The target is a Knr4/Smi1-like domain-containing protein from Prevotellaceae.

Target sequence: MDFQVLSKAKADIHSIEQELSVSIPADYKAFLIEHNGICTENTIVRIEAIEEETLLNVLFGSDPQLNRALTLEYWNTEYKDDIPESALLIGDFQDGGFLLLIPAGNDKGVYYYDHAYTFESSDDDGNTYFLADTFDAFINSLK

Starting binder: RIEEFRDFKKVAKELGIPLIDTAVLSASFFDGLRKAADDGEEGKAFYEAYQEVLEAGRDLGVSEEKAEAVAETKRKILQ

Predicted complex (target, then binder):
């Protein structure tokens, strides 16, 4: 996967977890420490459940110097009421979907999350699609 | 559909917009679209999406003309 790192600053994991009231899994934490957010141009993500493909846009970072649209804090604050309490929005797609991480429990995993931007094109049980068991599994699946 | 998203990237590149700035404009378009919590009028939702892209463009130093061209390209993909 070809990408550009968003920030040279080291992500402050403790501050992220405190501000967003989440527990970041070890593999995603390691990624954030190594790369404080990324953007990509041509990274294809396949959504097996609906046999569709899209393009990854951003994996969010955490840095006060970044535009808010590139940050974990903005999206998880603005859309807090739209996602499960323990879940974390960790990226977005060129089609307007989000990459959603559920860090623990029966629904643990990485998902494509459609925030109904298409004015009722999605039904209620068809807005969240499984992508991978873990963040590392997701990243290692990218071309 | 992926070719259409590649066309968006091509337009931004021809306008001289860096990849990171392009990513911001793309995300901002959908932020505006989602936040148009009105009575579901498509035209009003796209107007709000354009306004978010223009505001993000000003913050990034992208001219209004270039930001508008990027927003228009994204809107056409969604038709």

All structures and changes in binding described here are computed predictions, not laboratory measurements.

Trial 1 makes S26M/R34M, and binding is expected to decrease relative to the starting design, which remains the incumbent. Binder M26 rests against target Q94, which serine only grazed. M34 keeps the arginine's packing against target Y79, F98 and H115 but loses its hydrogen bonds to Y79 and the G96 backbone. This site may prefer a polar group, though either mutation could be responsible.

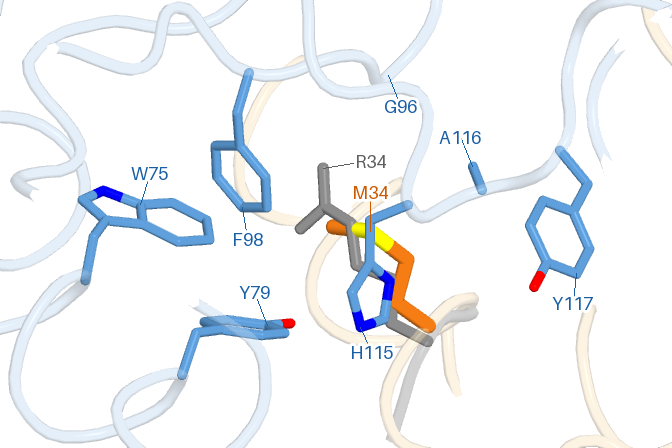
R34M among target Y79, G96, F98 and H115, with the old side chain gray, the new one orange and target residues blue. In every panel, a dashed line is a polar contact in that particular model; some don't hold up in repeat predictions, and the text doesn't count them.

Trial 2 tests A27F/L78E, and the binder's predicted hold on the target is far weaker. In the incumbent, binder A27 lies against target W75 and binder L78 against target Y117. The variant cannot be placed reliably, so its contacts are unknown. Added bulk at 27 and a charge replacing a hydrophobic contact at 78 are both plausible causes.

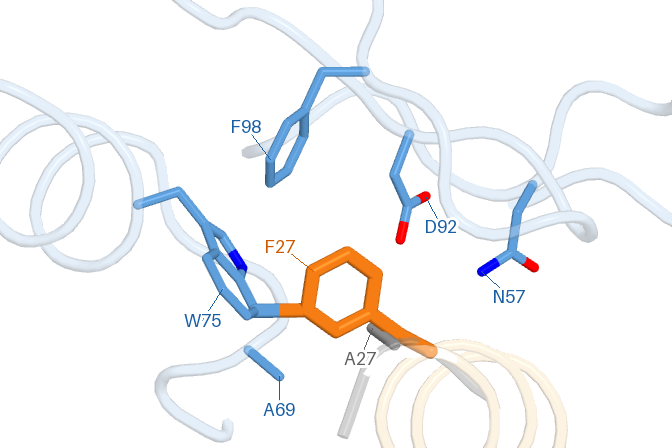
A27F with target N57, W75, D92 and F98.

For K13R/A27F, in trial 3, modelled binding is lower. Binder R13 preserves the lysine's salt bridge to target E41. F27 reaches beyond target W75 to D92, G96 and F98, but binder D31, a turn along helix 2, loses its hydrogen bonds to target Y74 and Y79. The large ring seems to gain its contacts at a neighbor's expense.

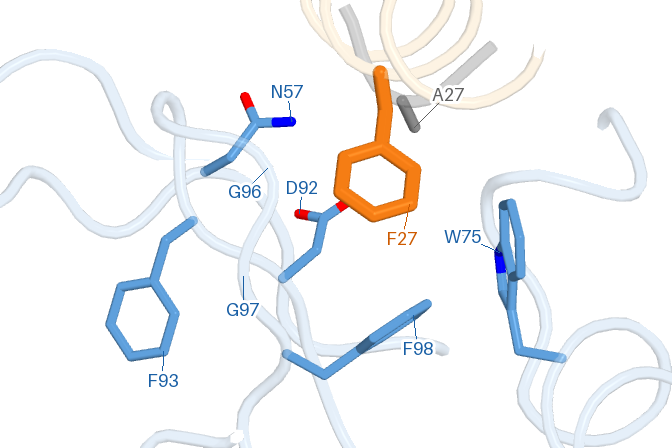
A27F beside target W75, D92, G96 and F98.

With R6W/R34N in trial 4, binding is expected to stay about level with the incumbent, which is kept. Binder W6 settles against target N42, I44 and L55, which arginine hardly reached. N34 gives up target F98 and G96 but hydrogen-bonds to Y79 and H115. A shorter polar residue may suffice here, or the tryptophan may offset a loss.

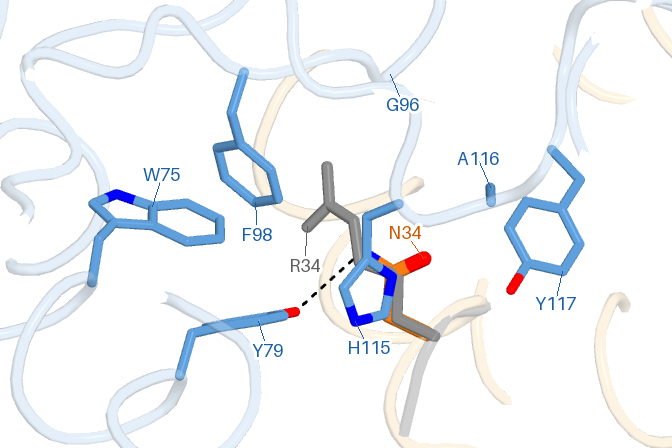
R34N near target Y79, G96, F98 and H115.

In the A23I/A45P variant of trial 5, the computed hold is weaker. Binder I23 packs against target N57 and V58, but the backbone hydrogen bond that A23 made to N57 is gone. In helix 3, P45 loses the alanine's contact with target F119. Crowding at 23 could be the cause, as could proline's tendency to disrupt helices.

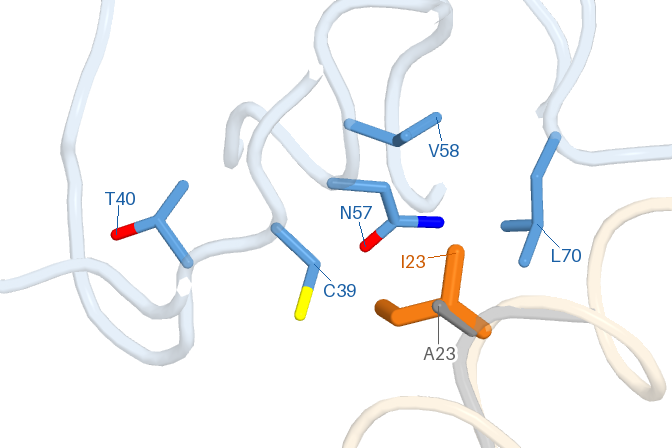
A23I among target C39, N57, V58 and L70.

For L19F/L78D, in trial 6, predicted binding is far lower. Binder L19 originally lies across target C39, T40 and E41, and binder L78 meets target Y117, but the variant yields no trustworthy arrangement to compare. As in trial 2, an acid at 78 accompanies a large loss, suggesting that this helix 4 position tolerates negative charge poorly.

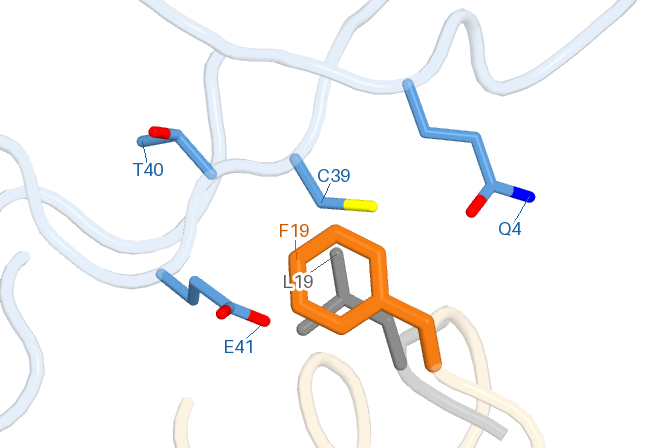
L19F with target Q4, C39, T40 and E41.

Trial 7 introduces F30R/L78Y, and binding is expected to fall below the incumbent's. Binder R30 leaves target Q94, D95 and Y117 for W75, F98 and a salt bridge with D92, while Y78 loses the leucine's contact with target Y117. Binder A27 also parts from target W75. The new salt bridge apparently cannot repay the packing that is lost.

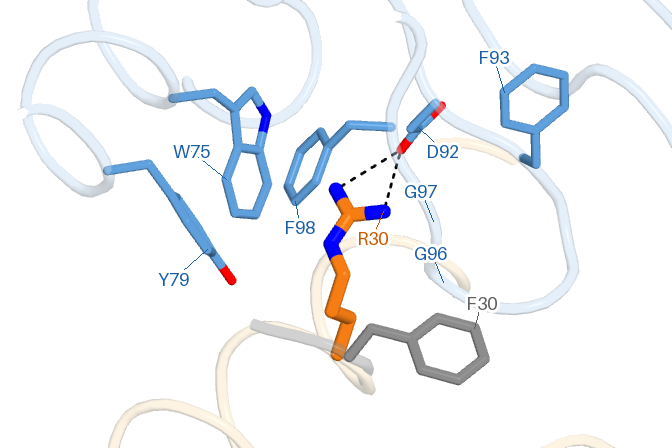
F30R beside target W75, D92, G96 and F98.

In trial 8, L33P/E52H gives a weaker predicted hold. Binder L33 packed against target Y117 and binder E52 paired with target R68, whereas neither replacement keeps a stable contact. Contacts also change along helix 2, which fits a proline distorting the main binding helix, although its effect is not isolated.

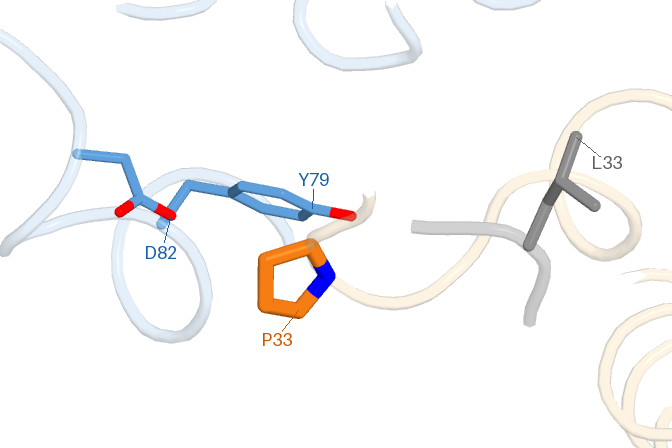
L33P near target Y79 and D82, with the old binder superimposed on the new pose.

For F8I/F30Y, in trial 9, computed binding is roughly steady, and the incumbent stays. Binder F8 only brushed target Q94, so I8 has little to lose. Y30 retains packing against target Q94, D95 and G96, trading the Y117 contact for a hydrogen bond to the Q94 backbone. An aromatic ring appears to suit this loop.

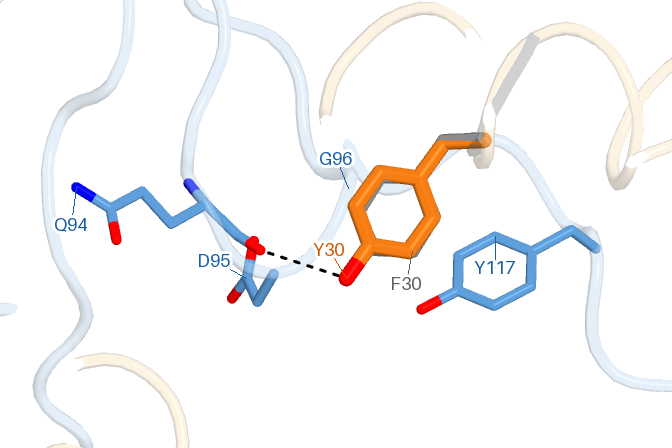
F30Y against target Q94, D95, G96 and Y117.

Trial 10 makes F5H/R34Q, and binding is expected to remain about level, so neither mutation is kept. Binder H5 maintains packing against target Q94 and D95 and adds a hydrogen bond to the Q94 backbone. Q34 touches target Y79, H115 and A116 without the arginine's hydrogen bonds. Those bonds may be dispensable, unless H5 compensates.

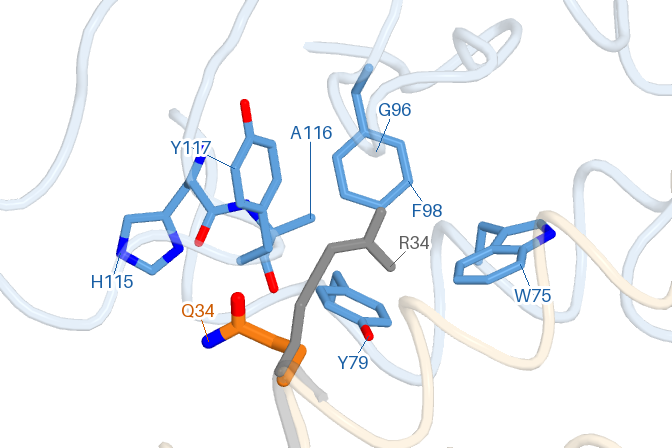
R34Q among target Y79, H115 and A116.

In the L19F/R34A variant of trial 11, the modelled hold is weaker. Binder F19 keeps the leucine's contacts and adds target Q4, while A34 retains only packing against target Y79. Shortening 34 looks the likelier cause. Because L19F appears here with a smaller loss than in trial 6, suspicion there falls more heavily on L78D.

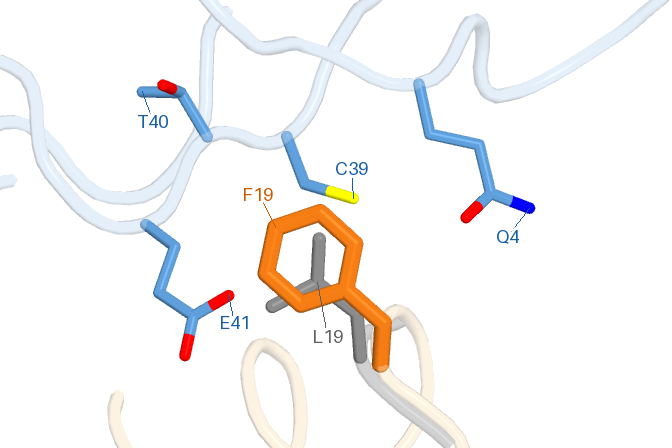
L19F beside target Q4, C39, T40 and E41.

For K35N/E52A, in trial 12, predicted binding is essentially steady, and the incumbent stands. Binder position 35 loses its hydrogen bond to target Y74 and salt bridge to E78, and binder position 52 loses its salt bridge to target R68. These pairings seem to add little, perhaps because water solvates the separated charges about as well.

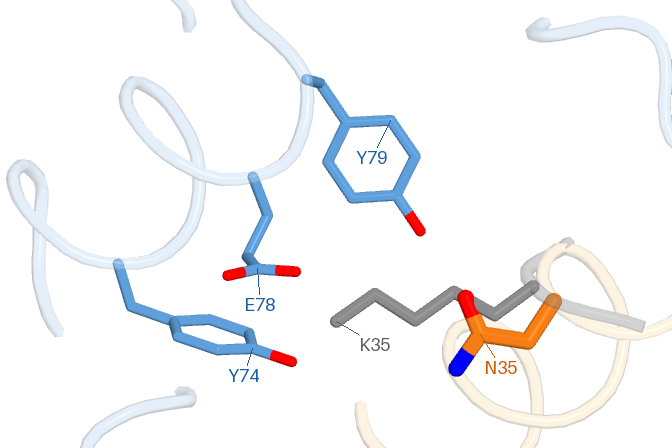
K35N near target Y74, E78 and Y79.

Trial 13 brings L19I/V24A, and binding is expected to increase, making this the new incumbent. Binder I19 touches target Q4 and E41, releasing C39 and T40, while the smaller A24 still meets target N67 and L70. Binder A23 now reaches target C39, and binder D59 hydrogen-bonds to target N67.

Less bulk may let helix 2 seat more comfortably, but neither mutation can be credited alone. The gain comes even though binder K13 loses its salt bridge and binder R34 its hydrogen bond to target Y79.

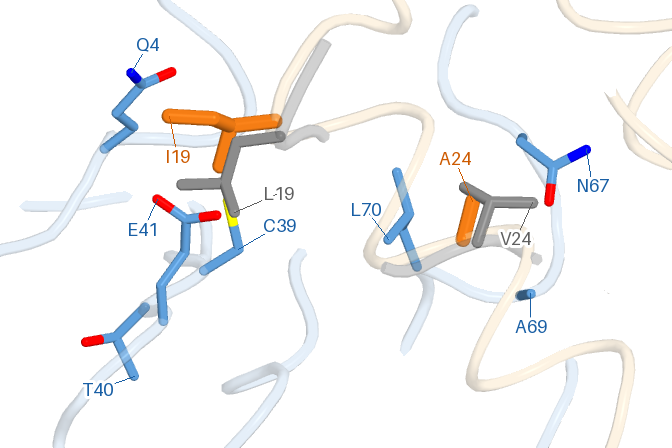
L19I/V24A with target Q4, C39, E41, N67 and L70.

In trial 14, K9F/S26N gives a stronger predicted hold, and both mutations join the incumbent. Binder F9 keeps the lysine's packing against target E41 and Q94 while giving up its hydrogen bonds to them. N26 hydrogen-bonds to the backbone of target Q94, which serine scarcely touched. Binder R6, F30 and E42 also gain contacts with target N42, Y117 and F119, respectively. A broad ring and a longer polar side chain may together fit better around target Q94.

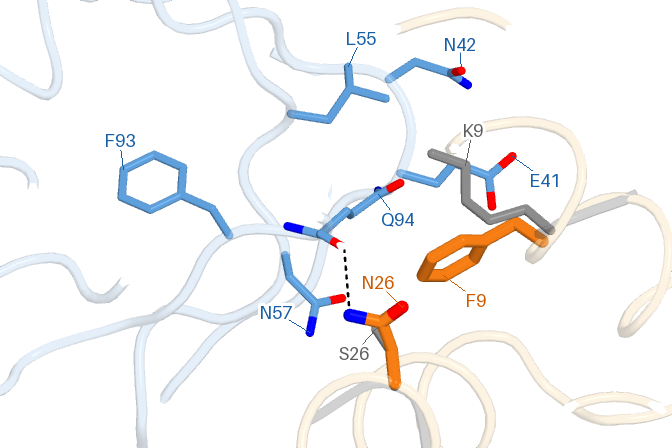
K9F/S26N around target E41, N42, N57 and Q94.

For K35Y/K74T, in trial 15, computed binding is far lower than the new incumbent's. Binder K35 hydrogen-bonded to target Y74 and binder K74 to the target Q94 backbone, and neither replacement finds a lasting partner. Binder F30 also loses target Y117. Since asparagine was tolerated at 35, tyrosine's bulk or threonine's poor fit in a helix may matter, but the contacts do not clearly explain so large a drop.

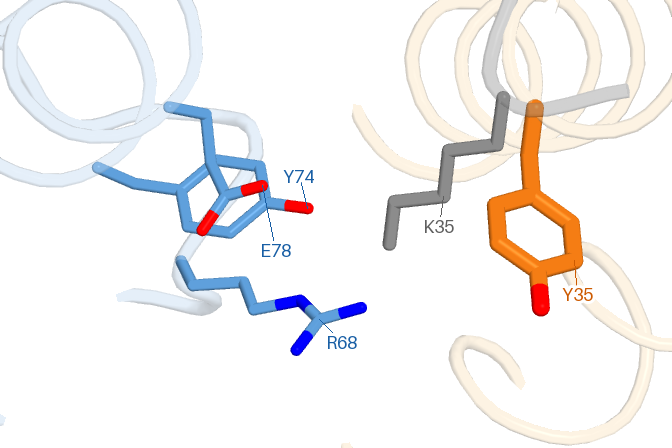
K35Y near target R68, Y74 and E78.

With A23I/F46M in trial 16, binding is expected to decrease sharply. Binder I23 keeps the backbone hydrogen bond to target N57 this time and packs against C39, N57 and V58, yet binder F30 and L33 both lose target Y117. Binder position 46 has no persistent target contact before or after. Isoleucine may lever helix 2 out of place, or methionine may disturb the binder's own packing.

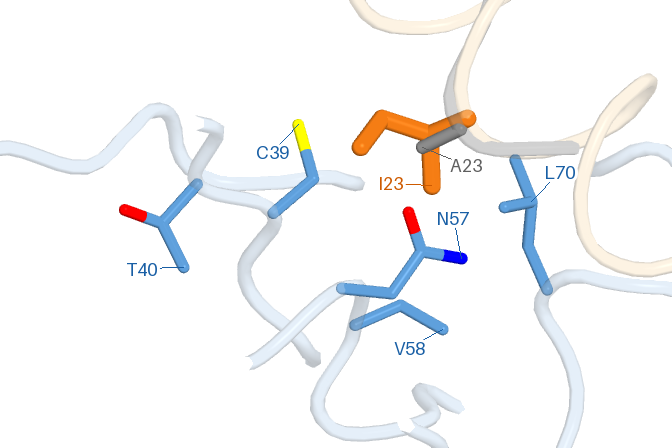
A23I beside target C39, N57 and V58.

In the I19L/K74L variant of trial 17, the predicted hold is about unchanged, and the incumbent is retained. Binder L19 packs against target C39 and E41, which I19 now only skims, while L74 loses the lysine's hydrogen bond to target Q94. Unless these effects cancel, neither that bond nor isoleucine at 19 is essential, which hints that V24A mattered more in trial 13.

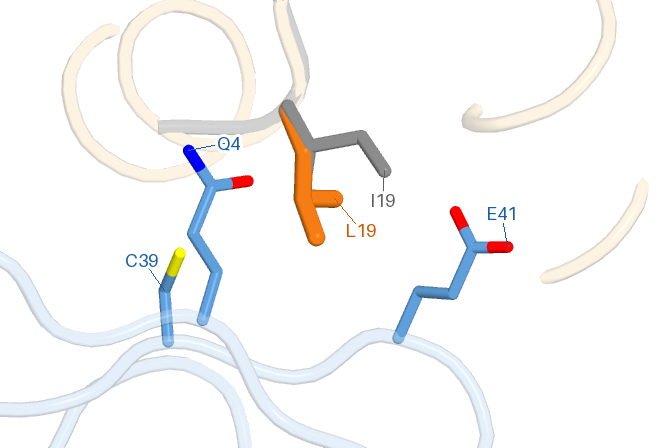
I19L with target Q4, C39 and E41.

The best design is the incumbent from trial 14. It carries K9F/L19I/V24A/S26N and is predicted to bind far better than the starting design, with a confidently modelled interface.

Final binder: RIEEFRDFFKVAKELGIPIIDTAALNASFFDGLRKAADDGEEGKAFYEAYQEVLEAGRDLGVSEEKAEAVAETKRKILQ

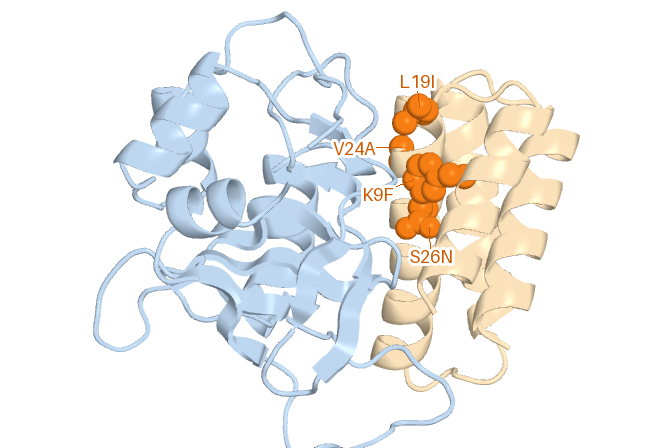
The whole final complex, with the target pale blue, the binder pale orange and side chains that differ from the start as orange spheres.

The predictions favor a binder that lays helix 2 closely along this target. They favor small residues at binder positions 23, 24 and 27, facing target N57, L70 and W75. Around these, binder I20 supplies hydrophobic packing against target L6 and C39, and binder D31 hydrogen-bonds to target Y74 and Y79. An aromatic residue at binder position 30 suits target D95 and G96, leucine at 33 suits target Y117, and arginine or a polar amide at 34 suits target Y79 and H115. Binder F9 and N26 are favored as a pair around target Q94, while the salt bridges from binder positions 35 and 52 appear optional.

The predictions disfavor acids at binder position 78, bulk at 23 or 27, arginine at 30, nonpolar replacements at 34, prolines within helices and the K35Y/K74T combination. Each of these was tested as part of a pair, so the preferences at single positions remain inferences. Across the trials, extra contacts at a mutated residue appear to count for less than keeping the rest of helix 2 seated.